Exploring a minibinder for ribosomal RNA large subunit methyltransferase H

The target is ribosomal RNA large subunit methyltransferase H from Bacillota, possibly a single domain of it.

Target sequence: MMHVHLIYVGEFSANYFAGAQSEYEKRLSGFAKVVSHPIKESPLPEKPAGGAIALALEKEATQILDVLGKLSACYKMSLCIEGRELSSLGLAQLMEDLPHQGYSSVAFAIGSSYGLSDRVVSACDRQLSFSKMTFPHQLMRVILTEQIYRAFSINAGRAYHK

Starting binder sequence: GKLKKKLKRLIKKLKNQIKSLKKVIIEGIELITEVASKGSGSKKDLIQLIKTVIKIIITEIIEIIKTIIKIKKVIKKIKQ

Structure prediction before any mutation:
Amino acid sequence: MMHVHLIYVGEFSANYFAGAQSEYEKRLSGFAKVVSHPIKESPLPEKPAGGAIALALEKEATQILDVLGKLSACYKMSLCIEGRELSSLGLAQLMEDLPHQGYSSVAFAIGSSYGLSDRVVSACDRQLSFSKMTFPHQLMRVILTEQIYRAFSINAGRAYHK
Amino acid sequence: GKLKKKLKRLIKKLKNQIKSLKKVIIEGIELITEVASKGSGSKKDLIQLIKTVIKIIITEIIEIIKTIIKIKKVIKKIKQ
Repeated sequence: MMHVHLIYVGEFSANYFAGAQSEYEKRLSGFAKVVSHPIKESPLPEKPAGGAIALALEKEATQILDVLGKLSACYKMSLCIEGRELSSLGLAQLMEDLPHQGYSSVAFAIGSSYGLSDRVVSACDRQLSFSKMTFPHQLMRVILTEQIYRAFSINAGRAYHK
Repeated sequence: GKLKKKLKRLIKKLKNQIKSLKKVIIEGIELITEVASKGSGSKKDLIQLIKTVIKIIITEIIEIIKTIIKIKKVIKKIKQ
């Protein structure tokens, strides 16, 4: 059974995000062992200076890299707008190929609303993008989990993806 | 008047920028020390972190210099 690591910065601000996340994690657990790695968001004032933002990202990056460095046989992806877009079928094919490439796990790193440090991106095997559009990062976490579930559903021949 | 009010605002901005620079230096050194002492990352990762912290510091210094230049221009206009 594939291990899916979700590495994310910060907590949900609303119950509807947490509820949606819980539902898709439940569905995903039928296909994979889901392991969540919450990363403490570095506090910033309202309207922070660019240097403070950049340093916060580096503090978060150190925690993310610690998690990533402990994972063996793991394909690592960062979620960023600058990443390469994949269709749902493309993600399904990528996930199906991982065991044949020697991976027993996959990790997805999602930053704060300010993004991810280049140190995290450089440590990952692929940069993944959902869209050139900008979404709230908490909604992106839910969307990511749904798309992972969708990829497994496609590979299992389920009728969920149309 | 208007020029003296702008000067007061720029001086306050400069004070806050210096405070921010001080914090970035201290916390950046603390982060580098933490990463170096743990040995949890590669040497390439530590070097990249050091380069990133230096870049952040330089960027903040450049912004301070820009503010100082604005202050000098306002003082010159007040003396006219």

All structures and effects on binding described here come from a computer model, not from experiments.

Mutant 1. The starting design is the first parent. In its first helix, E27 rests against target L55 and K59 and forms a salt bridge with that lysine, while V35 touches target T62. What do E27→R and V35→K do? Prediction: The pair is strongly disfavored by the calculation, and the binder cannot be reliably placed. Arginine would face a like charge at target K59, and lysine puts a long, charged chain where a compact one sat. Either could be responsible.

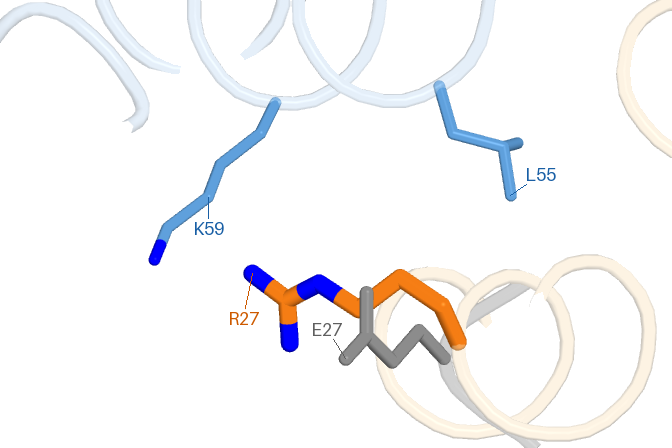
E27→R beside target L55 and K59, with the old side chain gray, the new one orange and target residues blue. Only one of the repeated predictions is pictured each time, with dashes for its possible hydrogen bonds; the description keeps to bonds found in a majority of the models.

Mutant 2. Binder V24 only grazes target G51 and L55, whereas L49, in the second helix, lies against target E58 and R119. How does the binder respond to V24→A with L49→G? Prediction: The mutations are computed to be highly unfavorable, leaving no dependable binding arrangement. Glycine removes the leucine's whole side chain and tends to weaken helices, making it the likelier cause, though the alanine may contribute.

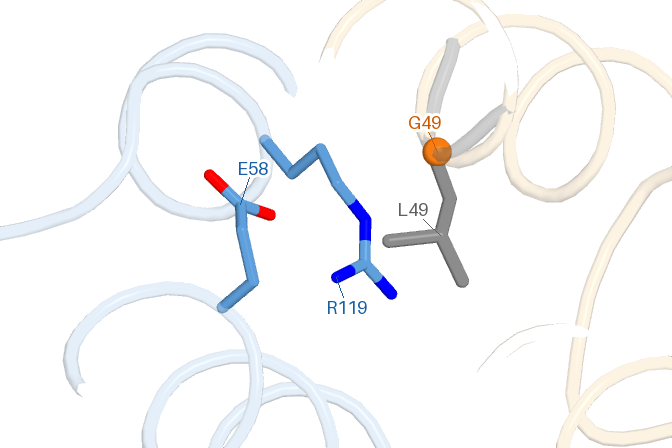
L49→G near target E58 and R119, with the mutant superimposed on the parent's pose.

Mutant 3. Binder L31 nestles among target E58, K59 and T62, while the loop residue S40 has no consistent contact with the target. What happens with the aromatic substitutions L31→Y and S40→F? Prediction: They are predicted to be severely damaging, and the model finds no convincing complex. Tyrosine may be too bulky for the leucine's place against the target helix, but an effect of phenylalanine on the loop cannot be excluded.

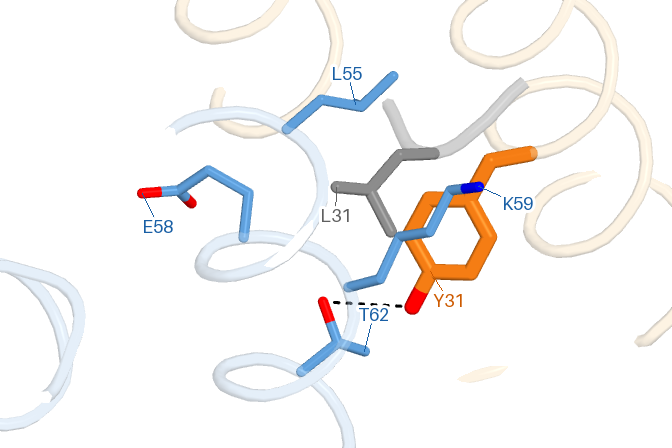
L31→Y with target L55, E58, K59 and T62.

Mutant 4. The same binder positions now receive L31→K and S40→N. What comes of placing lysine where leucine meets target E58, K59 and T62? Prediction: The calculation strongly disfavors this mutant too, and its placement is uncertain. Although lysine could in principle pair with target E58, it would also lie near target K59. The leucine probably uses the hydrocarbon portions of these side chains as a nonpolar surface, which would suit a charged replacement poorly.

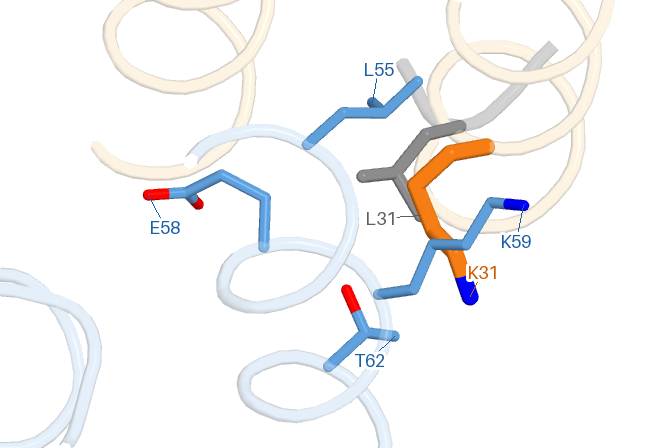
L31→K with target L55, E58, K59 and T62.

Mutant 5. L31→A shortens the binder leucine that touches target E58, K59 and T62. It comes with E60→V, at a second-helix position lying over target G51. How does this combination fare? Prediction: It is computed to be unfavorable. Binder A31 has no lasting contact with the target, and V60 only brushes target G50 and G51. A new hydrogen bond from binder S20 to the backbone of target G50 apparently cannot make up for the thinner packing at both sites.

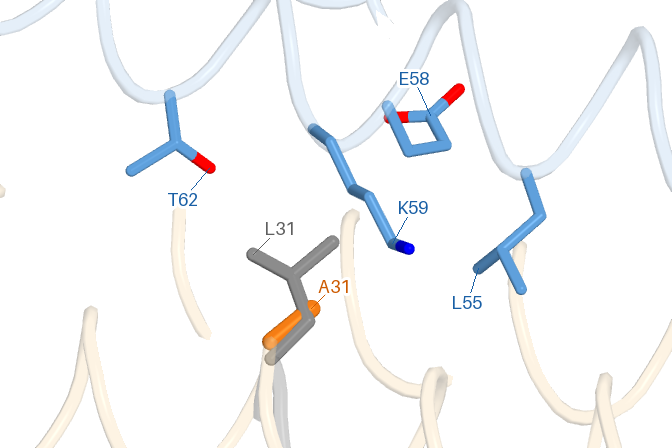
L31→A with target L55, E58, K59 and T62.

Mutant 6. Binder L49 contacts target E58 and R119, and binder I56 covers target G51 and A54. What follows from L49→V and I56→V, which shorten both but keep them nonpolar? Prediction: The mutant is disfavored by the calculation. Binder V49 retains only target R119, and V56 only target G51. Binder D45 trades its salt bridge with target R119 for simple packing, while binder L31 loses target T62 and binder E60 loses target G51. The valines seem to lack the necessary reach, though their effects cannot be separated.

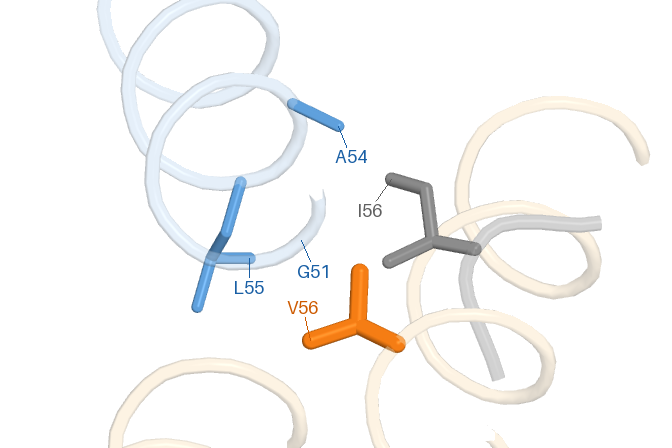
I56→V with target G51, A54 and L55.

Mutant 7. Binder V35 touches target T62, and binder L49 leans on target E58 and R119. What is the effect of enlarging one and trimming the other, through V35→R and L49→A? Prediction: A large penalty is computed, with no trustworthy docking. The result echoes mutants 1 and 2: a long, positive side chain may fit badly at binder position 35, and a tiny one may leave a gap at 49.

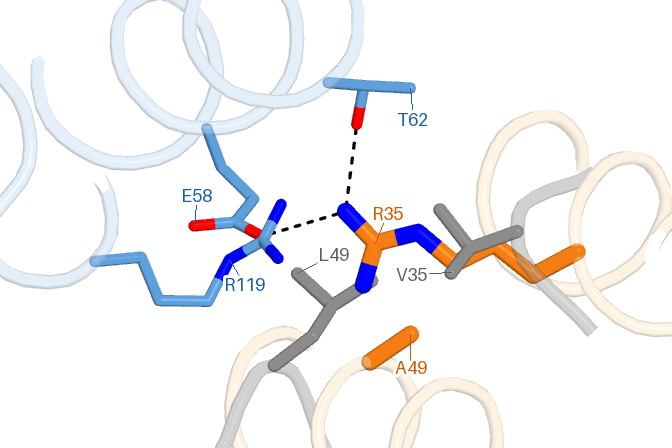
V35→R and L49→A with target E58, T62 and R119.

Mutant 8. Binder D45 forms a salt bridge with target R119, and binder E60 sits against target G51. What if both acids become aromatic, as D45→F and E60→Y? Prediction: This is predicted to be very damaging, and no well-defined complex emerges. Phenylalanine cannot keep the salt bridge, and a rigid tyrosine ring may be awkward so close to the target backbone. Which matters more remains open.

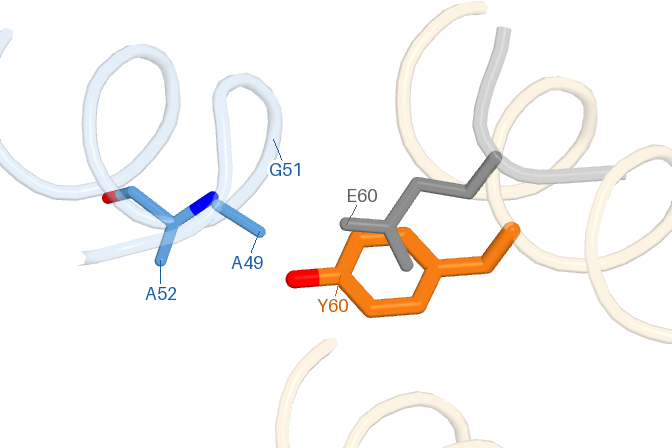
E60→Y with target A49, G51 and A52.

Mutant 9. L31→N puts a polar amide in place of the binder leucine touching target E58, K59 and T62. E34→D shortens a binder residue that skims target T62. How does the interface take them? Prediction: The pair is computed to be unfavorable. Binder N31 makes hydrogen bonds to the backbone of target E58 and to target T62, and D34 still skims that threonine. However, binder E27 stops packing against target K59, and binder E60 against target G51. Hydrogen bonds, which cost polar groups their contact with water, may be a poor exchange for leucine's fit.

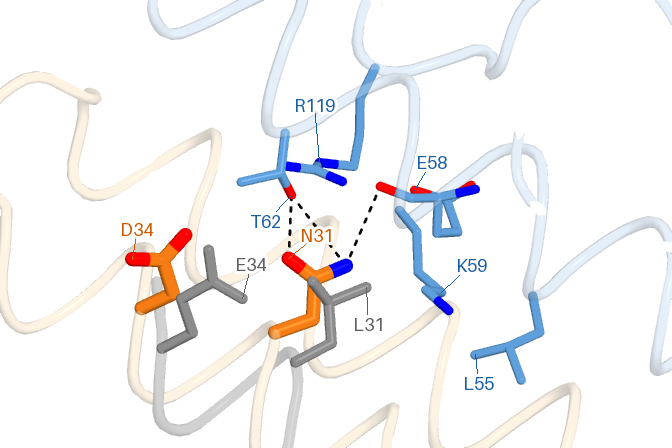
L31→N and E34→D with target L55, E58, K59, T62 and R119.

Mutant 10. Binder G41 lies in the loop between the helices and makes no regular contact with the target, while binder T52 rests on target E58. What do G41→L and T52→S bring? Prediction: The mutant is favored by the calculation and becomes the parent, carrying both mutations forward. Binder L41 settles against target T62, L65 and D66, and S52 still meets target E58. Packing is lost between binder E27 and target K59, and between binder L49 and target E58. The leucine's added nonpolar surface is a plausible source of the gain, although it is not tested without the serine.

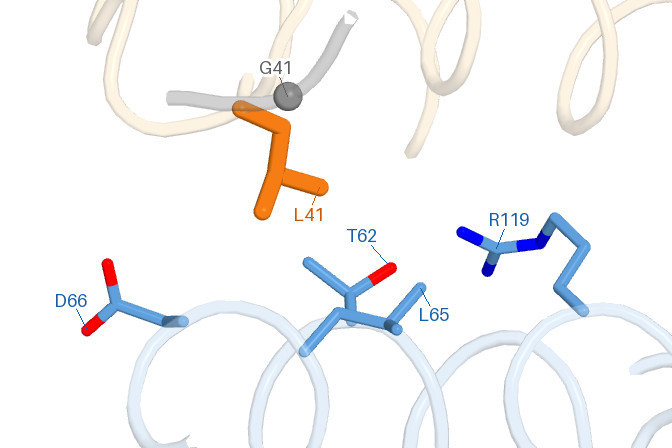
G41→L with target T62, L65, D66 and R119.

Mutant 11. In the new parent, binder L31 touches target E58 and K59, and binder L49 touches target R119. How do the conservative swaps L31→M and L49→I turn out? Prediction: They are predicted to be highly damaging, and the binder has no reliable position on the target. Nonpolar character alone is evidently insufficient. Methionine is longer and more flexible than leucine, and isoleucine branches nearer the backbone, so shape may matter at one or both sites.

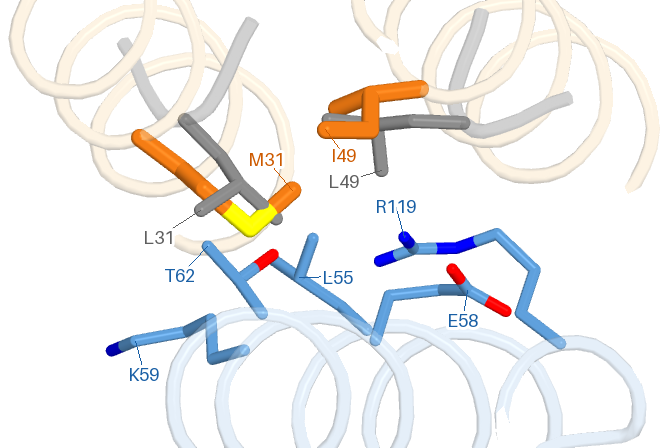
L31→M and L49→I with target L55, E58, K59, T62 and R119.

Mutant 12. Binder Q48 lies alongside target R119, while binder K77 does not engage the target. What results from adding negative charge through Q48→E and K77→E? Prediction: The mutations are predicted to be tolerated, with essentially no change, and are not kept. Binder E48 packs against target R119 without forming a salt bridge, and E77 stays out of contact. Glutamate probably just supplies the same shape as glutamine.

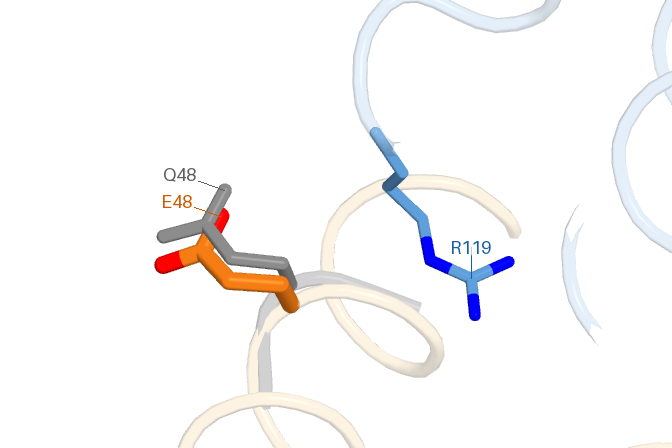
Q48→E with target R119.

Mutant 13. Binder V35 contacts target T62, and binder I75 has no stable partner on the target. What happens when V35→T and I75→T give each a hydroxyl group? Prediction: The pair is computed to be about neutral, so the parent stays. Binder T35 touches target T62 only lightly, and T75 remains uninvolved. Threonine is close to valine in size, which may explain why it is accommodated when the mutants carrying lysine or arginine here are not.

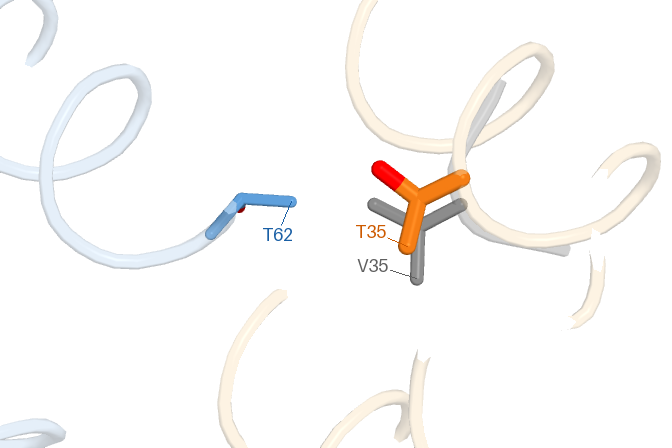
V35→T with target T62.

Mutant 14. Binder S37 makes no persistent contact with the target. In this parent, binder E60 both rests on target G51 and hydrogen-bonds to its backbone. What is the outcome of S37→R with E60→M? Prediction: The combination is predicted to be advantageous, and both mutations pass into a new parent. Binder M60 covers target G51 without the hydrogen bond, R37 finds no regular partner, and binder V24 shifts from target G51 to L55. A flexible, unbranched, nonpolar chain may fit the exposed glycine better than valine or tyrosine, though an indirect contribution from the arginine is possible.

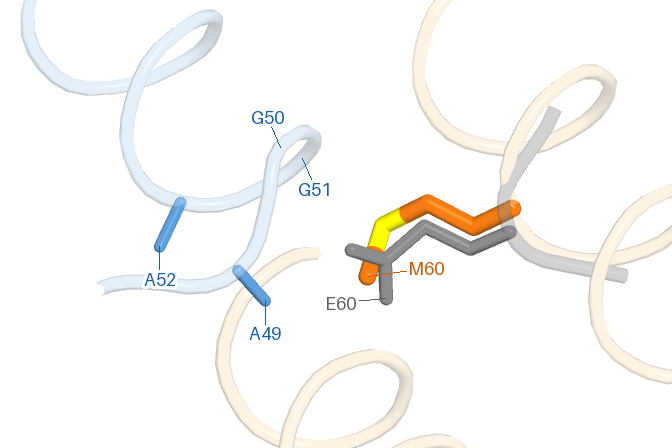
E60→M with target A49, G50, G51 and A52.

Mutant 15. Neither T59 nor K66 in the binder's second helix consistently touches the target. What do T59→N and K66→L do? Prediction: The calculation is essentially indifferent, and neither mutation is retained. The new side chains also stay clear of the target, which probably explains the result. Binder L41 loses its contact with target D66 at no evident cost.

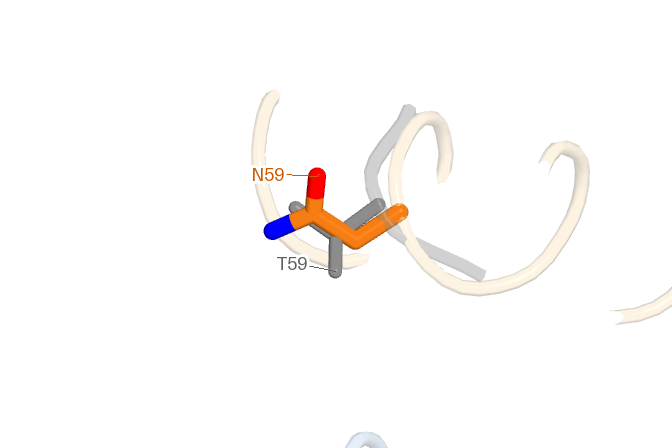
T59→N, with no target residue close enough to be drawn.

Mutant 16. Binder S52 sits against target E58, and binder M60 against target G51. What comes of S52→W with M60→S, a large increase in size paired with a decrease? Prediction: The mutant is strongly disfavored by the calculation, with no credible bound arrangement, and is set aside. Tryptophan may crowd a space that accepts serine or threonine, while serine at binder position 60 may be too short to cover the target glycine.

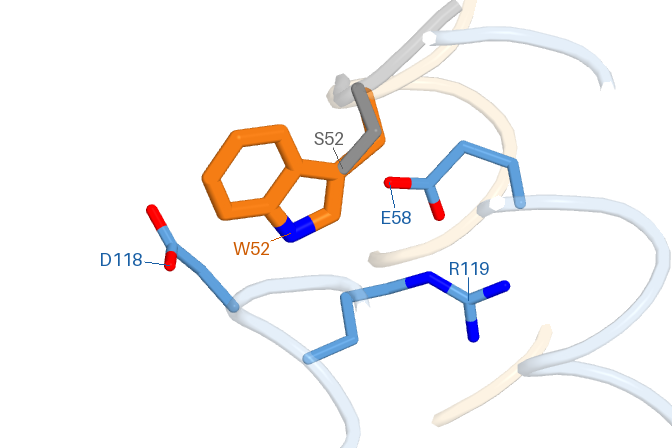
S52→W with target E58, D118 and R119.

The best design overall is mutant 14, which carries S37→R, G41→L, T52→S and E60→M. It is favored over the starting design by the calculation, and its interface is modelled with confidence.

Final binder sequence: GKLKKKLKRLIKKLKNQIKSLKKVIIEGIELITEVARKGSLSKKDLIQLIKSVIKIIITMIIEIIKTIIKIKKVIKKIKQ

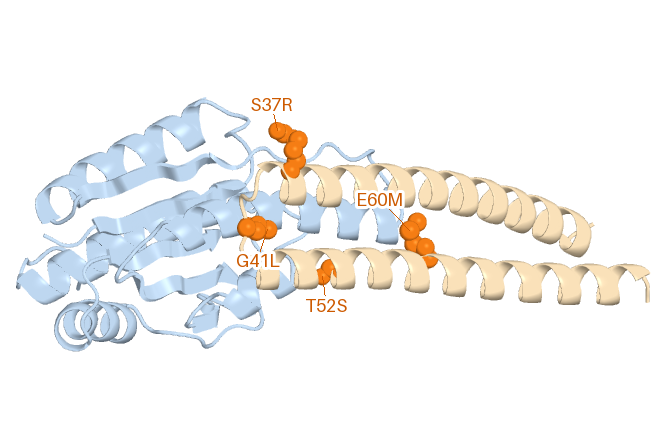
The whole final complex, with the target pale blue, the binder pale orange and side chains that differ from the start as orange spheres.

For this target, the predictions favor closely fitting nonpolar side chains along the helix running from target G51 to D66, even beside charged residues. Binder I56 covers target G51 and A54, binder M60 also lies over target G51, and binder V24 meets target L55. Binder L31 fits against target E58 and K59, and the loop's L41 extends the interface to target T62, L65 and D66. Binder L49 rests on target R119, alongside glutamine or glutamate at position 48. The favored design also keeps an acid at binder position 27 to pair with target K59, and a small residue at 52 against target E58.

Because mutations come in pairs, advice on any single position is an inference. The most consistent lesson is to keep leucine at binder positions 31 and 49, since every mutant replacing either is predicted to fare worse. The calculations also argue against a positive charge at binder position 27, long basic side chains at 35, aromatic rings at 45, 52 or 60, and shortened side chains at 56 or 60.